Minibinder variants against a DUF1033 domain-containing protein from Bacillales

Target sequence: MYTIIYMKADYEPWWKFEGWEAFIQTNETFETEEQFESALQTKLQHFRLTYDNEETKEGGFWAFWSEDESVFCEACDDDVQIYHGIIALKSEK

Starting binder sequence: VPRRKPHSGRYSMDDLSPAARRILLDFYRRLRKLAAQYRKGEFADYDDFLAAMERELAASAAEIRALLAGDPELGDYGVDQLWDIFDHVLAR

Folding the sequences together gives this model.
């Protein structure tokens, strides 16, 4: 019905590149919009307390990060930013 | 590479097949590699770097167009995502 996804990847959650599902850390479902909105706001509050950086995208996407959290990307030949992504989905049937 | 905007709000990444989303991922990573090479001084100048970026864009756009030949508006959306990635990498 309503879903909140937390993912951890080396790209923002709104790209949804092939294979992005492998980076899902938690997948929470809710029966009512009230439960969903309450849980979403609680999760966003916790992430805002944890990470200094945030970017949002329309359609229910948030990216949070700390600048010193990175990983080497062999295909990029460079260190890339780790993103903590939140995806909010409504009416997902 | 022409950029045609699809009708606003009509498409999302979920409308693209896994194959199309793989093309986007591979493009993203190749552009990040070019940007890393530029920072390491591996291009003679910015114009050579930008030309390499544009060649990758053209190649990936051709792949997207071929894959989505039966749905040109979705193809336009896919190419628009390539441009969003291109702009994203240049900004960083």
């Amino acid at each position: 019905m309503y879903t909140i996804i937390y993912m951890k990847a080396d790209y923002e959650p709104w790209w949804k590149f092939e294979g992005w599902e492998a980076f899902i850390q938690t997948n929470e479902t809710f029966e009512t919009e009230e439960q969903f909105e309450s849980a979403l706001q609680t999760k966003l509050q916790h992430f805002r307390l944890t990470y200094d950086n945030e970017e949002t995208k329309e359609g229910g996407f948030w990216a949070f990060w700390s600048e010193d959290e990175s990983v080497f990307c062999e295909a990029c030949d460079d260190d890339v930013q780790i993103y903590h992504g939140i995806i909010a989905l409504k009416s997902e049937k | 590479v022409p950029r045609r905007k699809p009708h606003s709000g009509r498409y999302s990444m979920d409308d693209l097949s896994p194959a199309a989303r793989r093309i986007l991922l591979d493009f993203y990573r190749r552009l990040r590699k070019l940007a890393a090479q530029y920072r390491k001084g591996e291009f003679a100048d910015y114009d050579d770097f930008l030309a390499a970026m544009e060649r990758e864009l053209a190649a990936s756009a051709a792949e997207i167009r071929a894959l989505l030949a039966g749905d040109p508006e979705l193809g336009d959306y896919g190419v628009d995502q390539l441009w969003d990635i291109f702009d994203h990498v240049l900004a960083r």

All structures and substitution effects described here were predicted computationally, not measured.

Round 1. P18Y/R29Y/A36R was predicted to be deleterious, and the starting design remained the baseline. All three sites lay in binder helix 1. Arg29 had rested against target Ala75 and Cys76, whereas Tyr29 hydrogen-bonded to target Asp10, and binder Lys33 also lost Cys76. Tyr18 made fuller contact with target Glu18, and Arg36 added a salt bridge to target Asp78. The losses around Cys76 may have outweighed these gains, but no substitution was isolated.

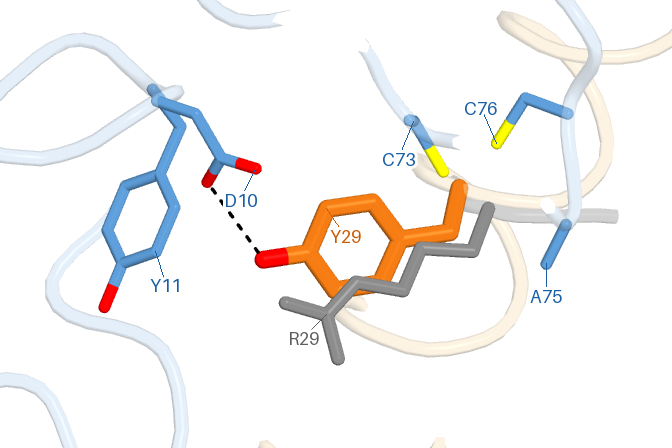
R29Y, with the old side chain in gray, the new one in orange, and target residues including Asp10, Ala75 and Cys76 in blue. The close-ups each come from a single predicted structure, whose polar contacts are dashed; the description keeps to bonds found in a majority of the models.

Round 2. R29F/R39H/D84Y was predicted to be strongly deleterious and was dropped. Binder Phe29 lay against target Asp10, Tyr11, Cys73 and Cys76, while Tyr84 in helix 3 kept target Trp15 and reached Lys57. In helix 1, His39 lost the salt bridge from Arg39 to target Asp78. A shorter, mostly uncharged histidine is a poor partner for aspartate, which could account for part of the decline.

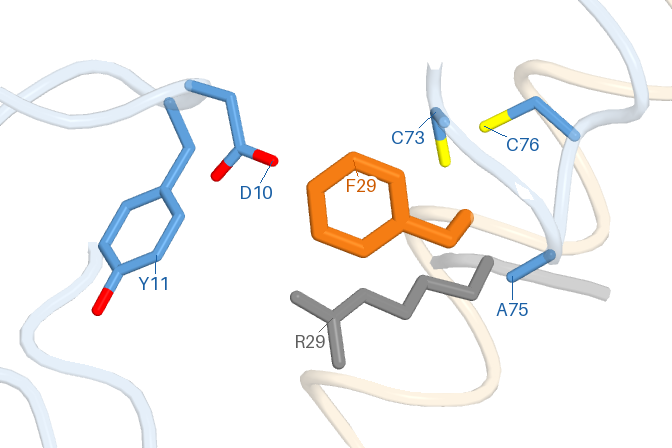
R29F beside target Asp10, Tyr11, Cys73, Ala75 and Cys76.

Round 3. For D14W/R21E the prediction was deleterious, so the baseline stood. Binder loop residue Asp14 had formed a salt bridge with target Lys16; Trp14 instead packed against target Lys16, Trp20, Phe61 and Leu89. In helix 1, Glu21 took over the pairing with Lys16 but lost the hydrogen bond that Arg21 had donated to its backbone. It also placed a negative charge beside target Glu18, a plausible source of repulsion.

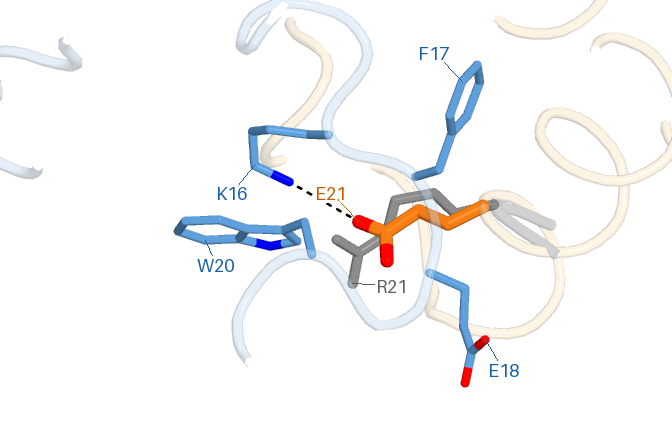
R21E with target Lys16, Phe17, Glu18 and Trp20.

Round 4. M13V/R22I/K40N was set aside as predicted to be deleterious. The shorter binder Val13 kept target Lys16 but no longer reached Trp15. Ile22 and Asn40 gave up salt bridges to target Glu18 and Asp77, respectively. Binder Arg21 then paired with Glu18, leaving target Phe17 and the Lys16 backbone. Any of these losses could have contributed.

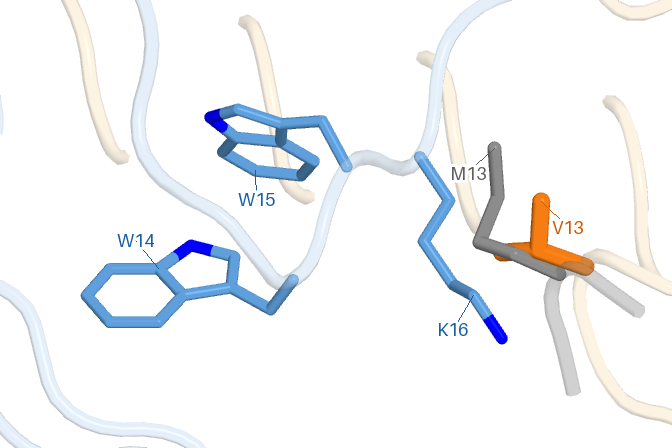
M13V near target Trp14, Trp15 and Lys16.

Round 5. A19E was predicted to be neutral and was not kept. Neither alanine nor glutamate at this helix 1 position made a lasting contact with the target. Binder Arg21 lost its hydrogen bond to the backbone of target Lys16, suggesting that this bond alone was not decisive.

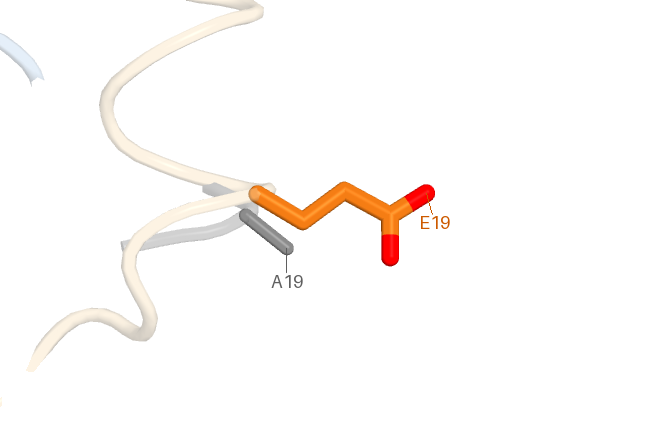
A19E, with no target residue near enough to be drawn.

Round 6. H88S was predicted to be beneficial and became the baseline. In binder helix 3, His88 had leaned on target Trp15, while Ser88 only grazed Trp15 and Glu12. A smaller side chain may have eased crowding beside the bulky indole ring, although the contacts themselves offered no clear explanation.

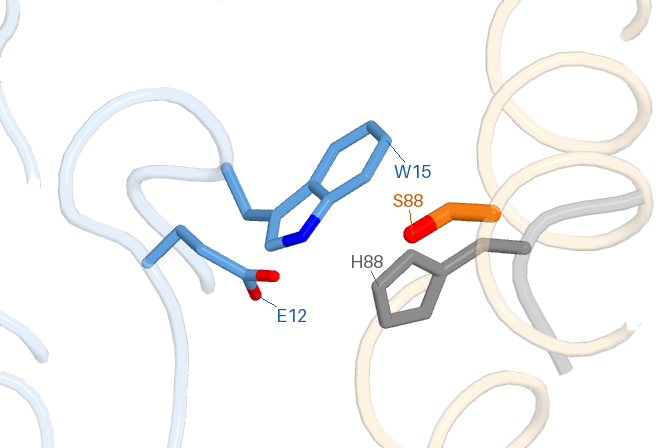
H88S beside target Glu12 and Trp15.

Round 7. R22N had a deleterious predicted effect and was discarded. Binder Asn22 still touched target Glu18 but, being uncharged, could not preserve the salt bridge made by Arg22. As in round 4, binder Arg21 paired with Glu18 and released the backbone of target Lys16. The neighbouring arginine apparently could not make up for the missing charge at position 22.

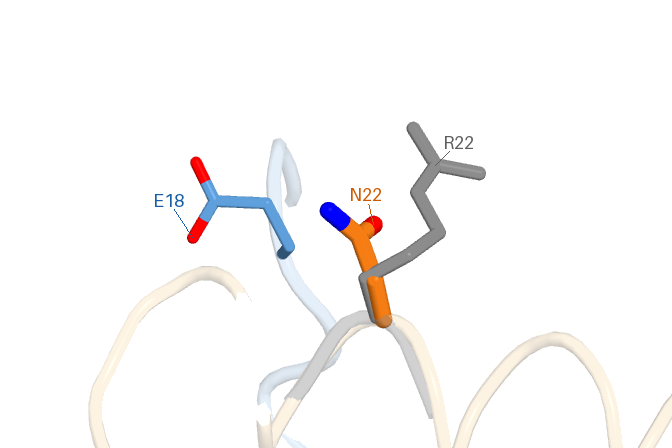
R22N next to target Glu18.

Round 8. R4P/L82A/F86R, predicted to be beneficial, joined H88S in the baseline. Binder position 4 lay in a loop and positions 82 and 86 in helix 3, and none engaged the target consistently before or after. The contacts therefore did not explain the gain. An effect on the binder's own conformation was possible, but could not be assigned to one substitution.

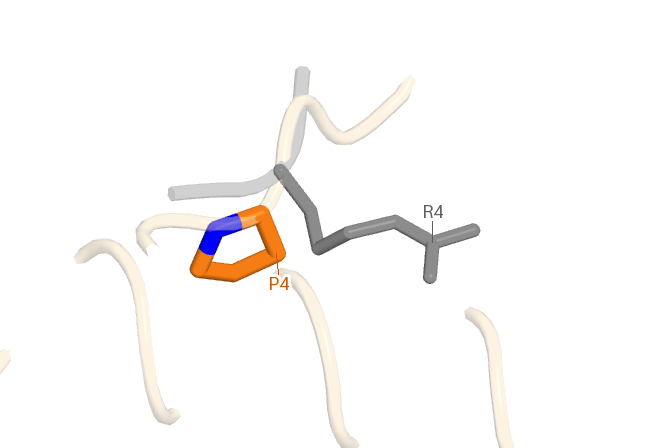
R4P, with no target residue within drawing distance.

Round 9. L25Q/Y28V/Q81M was predicted to be deleterious, leaving the baseline unchanged. In binder helix 1, Tyr28 had touched both Tyr11 and Phe17 of the target, but the smaller Val28 reached only Phe17. Gln25 set a polar amide against Phe17 where leucine had offered a nonpolar surface. Met81 in helix 3, like the glutamine before it, merely brushed target Trp15. Poorer packing around the target's aromatic rings was a likely cause.

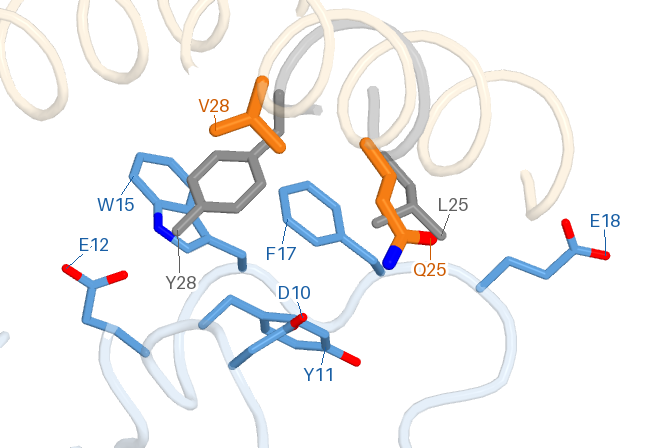
Y28V and L25Q among target residues including Tyr11, Trp15 and Phe17.

Round 10. R21V/K33R/K40Q drew a strongly deleterious prediction and was rejected. Binder Val21 stayed against target Phe17 and Glu18, but its side chain could not hydrogen-bond to the Lys16 backbone. Gln40 lost both the salt bridge and the backbone hydrogen bond that Lys40 had made with target Asp77. Arg33 also left Asp77, bonding to the backbone of target Ala75. Removing positive charges from two distant parts of helix 1 probably suited this acidic surface poorly.

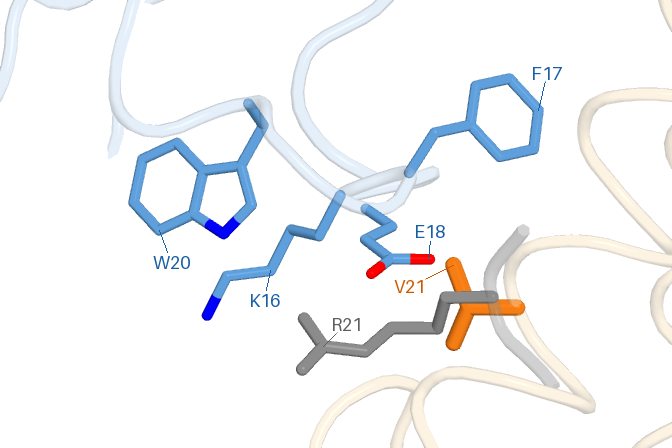
R21V with target Lys16, Phe17, Glu18 and Trp20.

Round 11. K33R alone was predicted to be neutral, and the baseline kept its lysine. Binder Arg33 preserved the positive charge and the contacts with target Cys76 and Asp77, and its added hydrogen bond to the Ala75 backbone brought no evident benefit. This pointed to R21V, K40Q or both as the main cost in round 10.

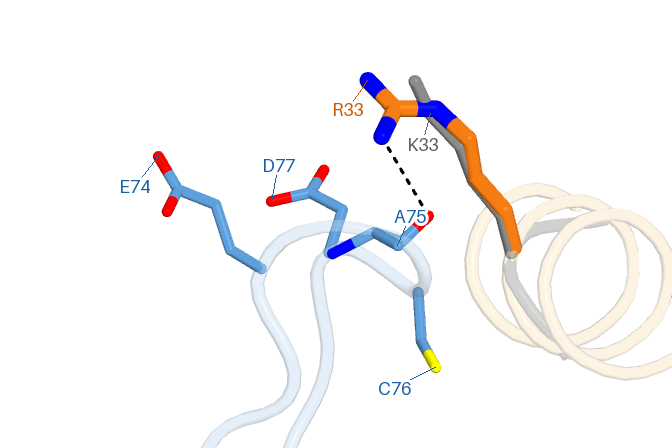
K33R beside target Glu74, Ala75, Cys76 and Asp77.

Round 12. K33R/A69R/S88H was predicted to be deleterious and was not adopted. Binder Arg33 bonded to the backbone of target Glu74 and Ala75, while loop residue Arg69 stayed clear of the target. The restored His88 pressed against target Trp15 and Glu12 and hydrogen-bonded to the latter. Given rounds 6 and 11, histidine was the likeliest cause despite its extra contacts, although A69R was not tested separately.

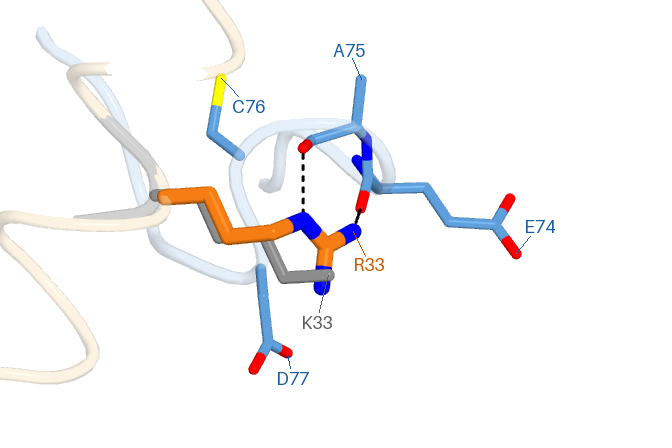
K33R with the target segment from Glu74 to Asp77.

Round 13. The prediction for R29L/K33T was neutral, and the baseline was retained. Binder Leu29 lost the arginine's contacts with target Ala75 and Cys76, and Thr33 only skimmed those residues. Meanwhile, binder Arg32 gained a salt bridge and a backbone hydrogen bond with target Asp10, and Ala36 moved from target Asp78 to Cys76. This rearrangement may have compensated, so neither Arg29 nor Lys33 appeared indispensable.

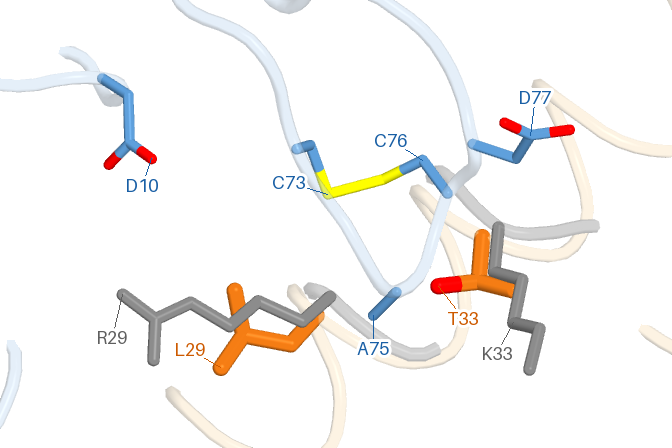
K33T and R29L near target Asp10, Cys73, Ala75, Cys76 and Asp77.

Round 14. R21D was predicted to be strongly deleterious and was dropped. Binder Asp21 remained against target Phe17 and Glu18 but lost the hydrogen bond to the Lys16 backbone. Because that bond had vanished without penalty in round 5, the likelier problem was a short, negatively charged side chain beside an aromatic ring and another acid.

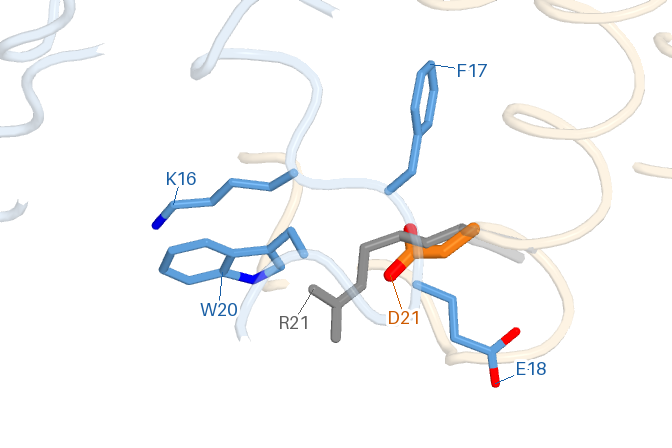
R21D beside target Lys16, Phe17, Glu18 and Trp20.

Round 15. R22D came out as deleterious in the prediction, so Arg22 stayed in the baseline. Binder Asp22 touched target Glu18, but a like-charge pair had replaced the salt bridge. New salt bridges from binder Arg21 to Glu18 and from binder Arg29 to target Asp10 did not offset the change. Together with R22N, this suggested a preference for positive charge at position 22.

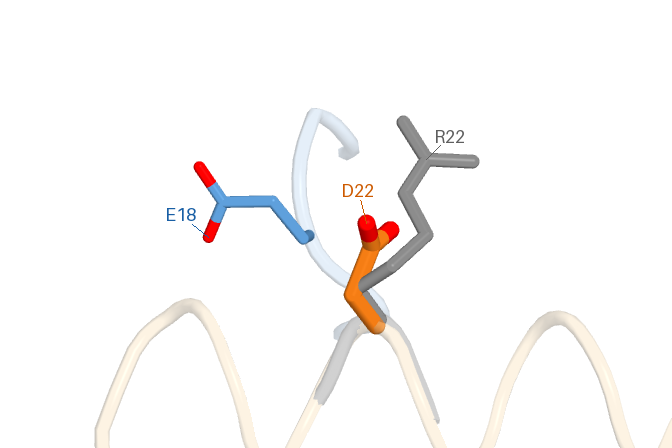
R22D next to target Glu18.

Round 16. R32L/R92Q was predicted to be beneficial, and both substitutions entered the baseline. In binder helix 1, Leu32 kept the arginine's contact with target Cys76 but not with Val80. At the binder's C terminus, Gln92 gave up salt bridges to target Glu12 and Glu55 and a hydrogen bond to Tyr83. Leucine may have suited the fairly nonpolar cysteine, but the lost contacts did not explain the gain, and neither substitution was isolated.

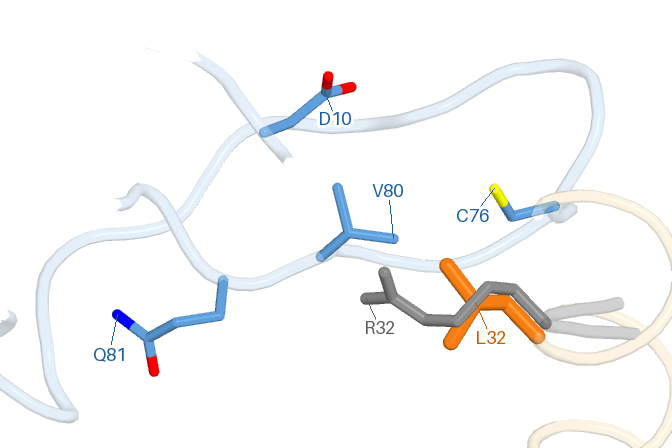
R32L with target Asp10, Cys76, Val80 and Gln81.

Round 17. R21D, applied to the updated baseline, was predicted to be deleterious and was not kept. Binder Asp21 again lay against target Phe17 and Glu18 without the arginine's bond to the Lys16 backbone. The penalty was milder than in round 14, but its recurrence supported the inference that an acid fitted poorly here.

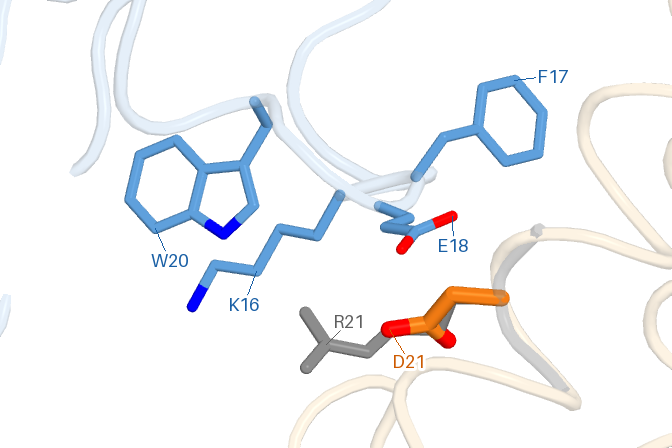
R21D among target Lys16, Phe17, Glu18 and Trp20.

Round 18. For Y28M the predicted effect was strongly deleterious, and the baseline held. Binder Met28 kept target Tyr11 and Phe17 and added Trp15, but the binder shifted on the target. Binder Met13 left Trp15, Arg21 lost the backbone of target Lys16, and Asp14 exchanged its salt bridge with Lys16 for a position near the like-charged target Glu18. The rigid tyrosine ring may have fixed an orientation that flexible methionine could not maintain.

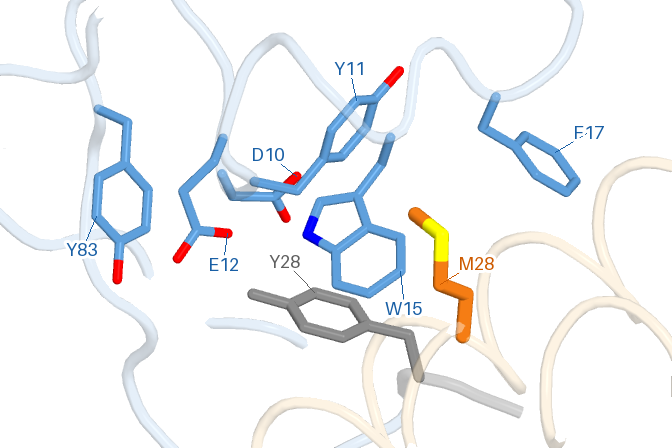
Y28M with target residues including Tyr11, Trp15, Phe17 and Tyr83.

The best design overall was the baseline from round 16, carrying R4P/R32L/L82A/F86R/H88S/R92Q. It ranked far above the starting design, and its interface was predicted with confidence.

Final binder sequence: VPRPKPHSGRYSMDDLSPAARRILLDFYRRLLKLAAQYRKGEFADYDDFLAAMERELAASAAEIRALLAGDPELGDYGVDQAWDIRDSVLAQ

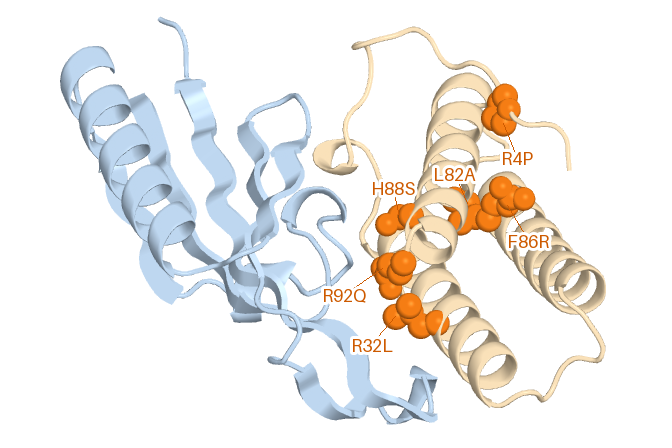
The whole final complex, with the target in pale blue, the binder in pale orange and side chains that differ from the start as orange spheres.

The predictions favored a binder that covered the target's aromatic residues with largely nonpolar side chains and met its acidic residues with positive ones. Binder Leu24, Leu25, Tyr28 and Ile85 surrounded target Phe17, with Tyr28 also reaching target Tyr11, while binder Met13, Asp84 and Ile85 lay against target Trp15. Salt bridges joined binder Asp14, Arg22, Arg39 and Lys40 to target Lys16, Glu18, Asp78 and Asp77, respectively. Single substitutions gave the clearest support for tyrosine at binder position 28, arginine at 21 and 22, and the small serine over histidine at 88. Support for basic residues at 39 and 40, leucine at 25 and 32, and glutamine at 92 came only from combined substitutions, as did that for Pro4, Ala82 and Arg86 outside the interface. Binder positions 19, 29 and 33 tolerated some change.

The predictions argued against acids at binder positions 21 and 22, loss of the charge at 22, and loss of the ring at 28. Both variants with an aromatic residue at 29 also fared worse, though each carried other changes. Added contacts did not reliably improve a design, and some of the favored variants made fewer.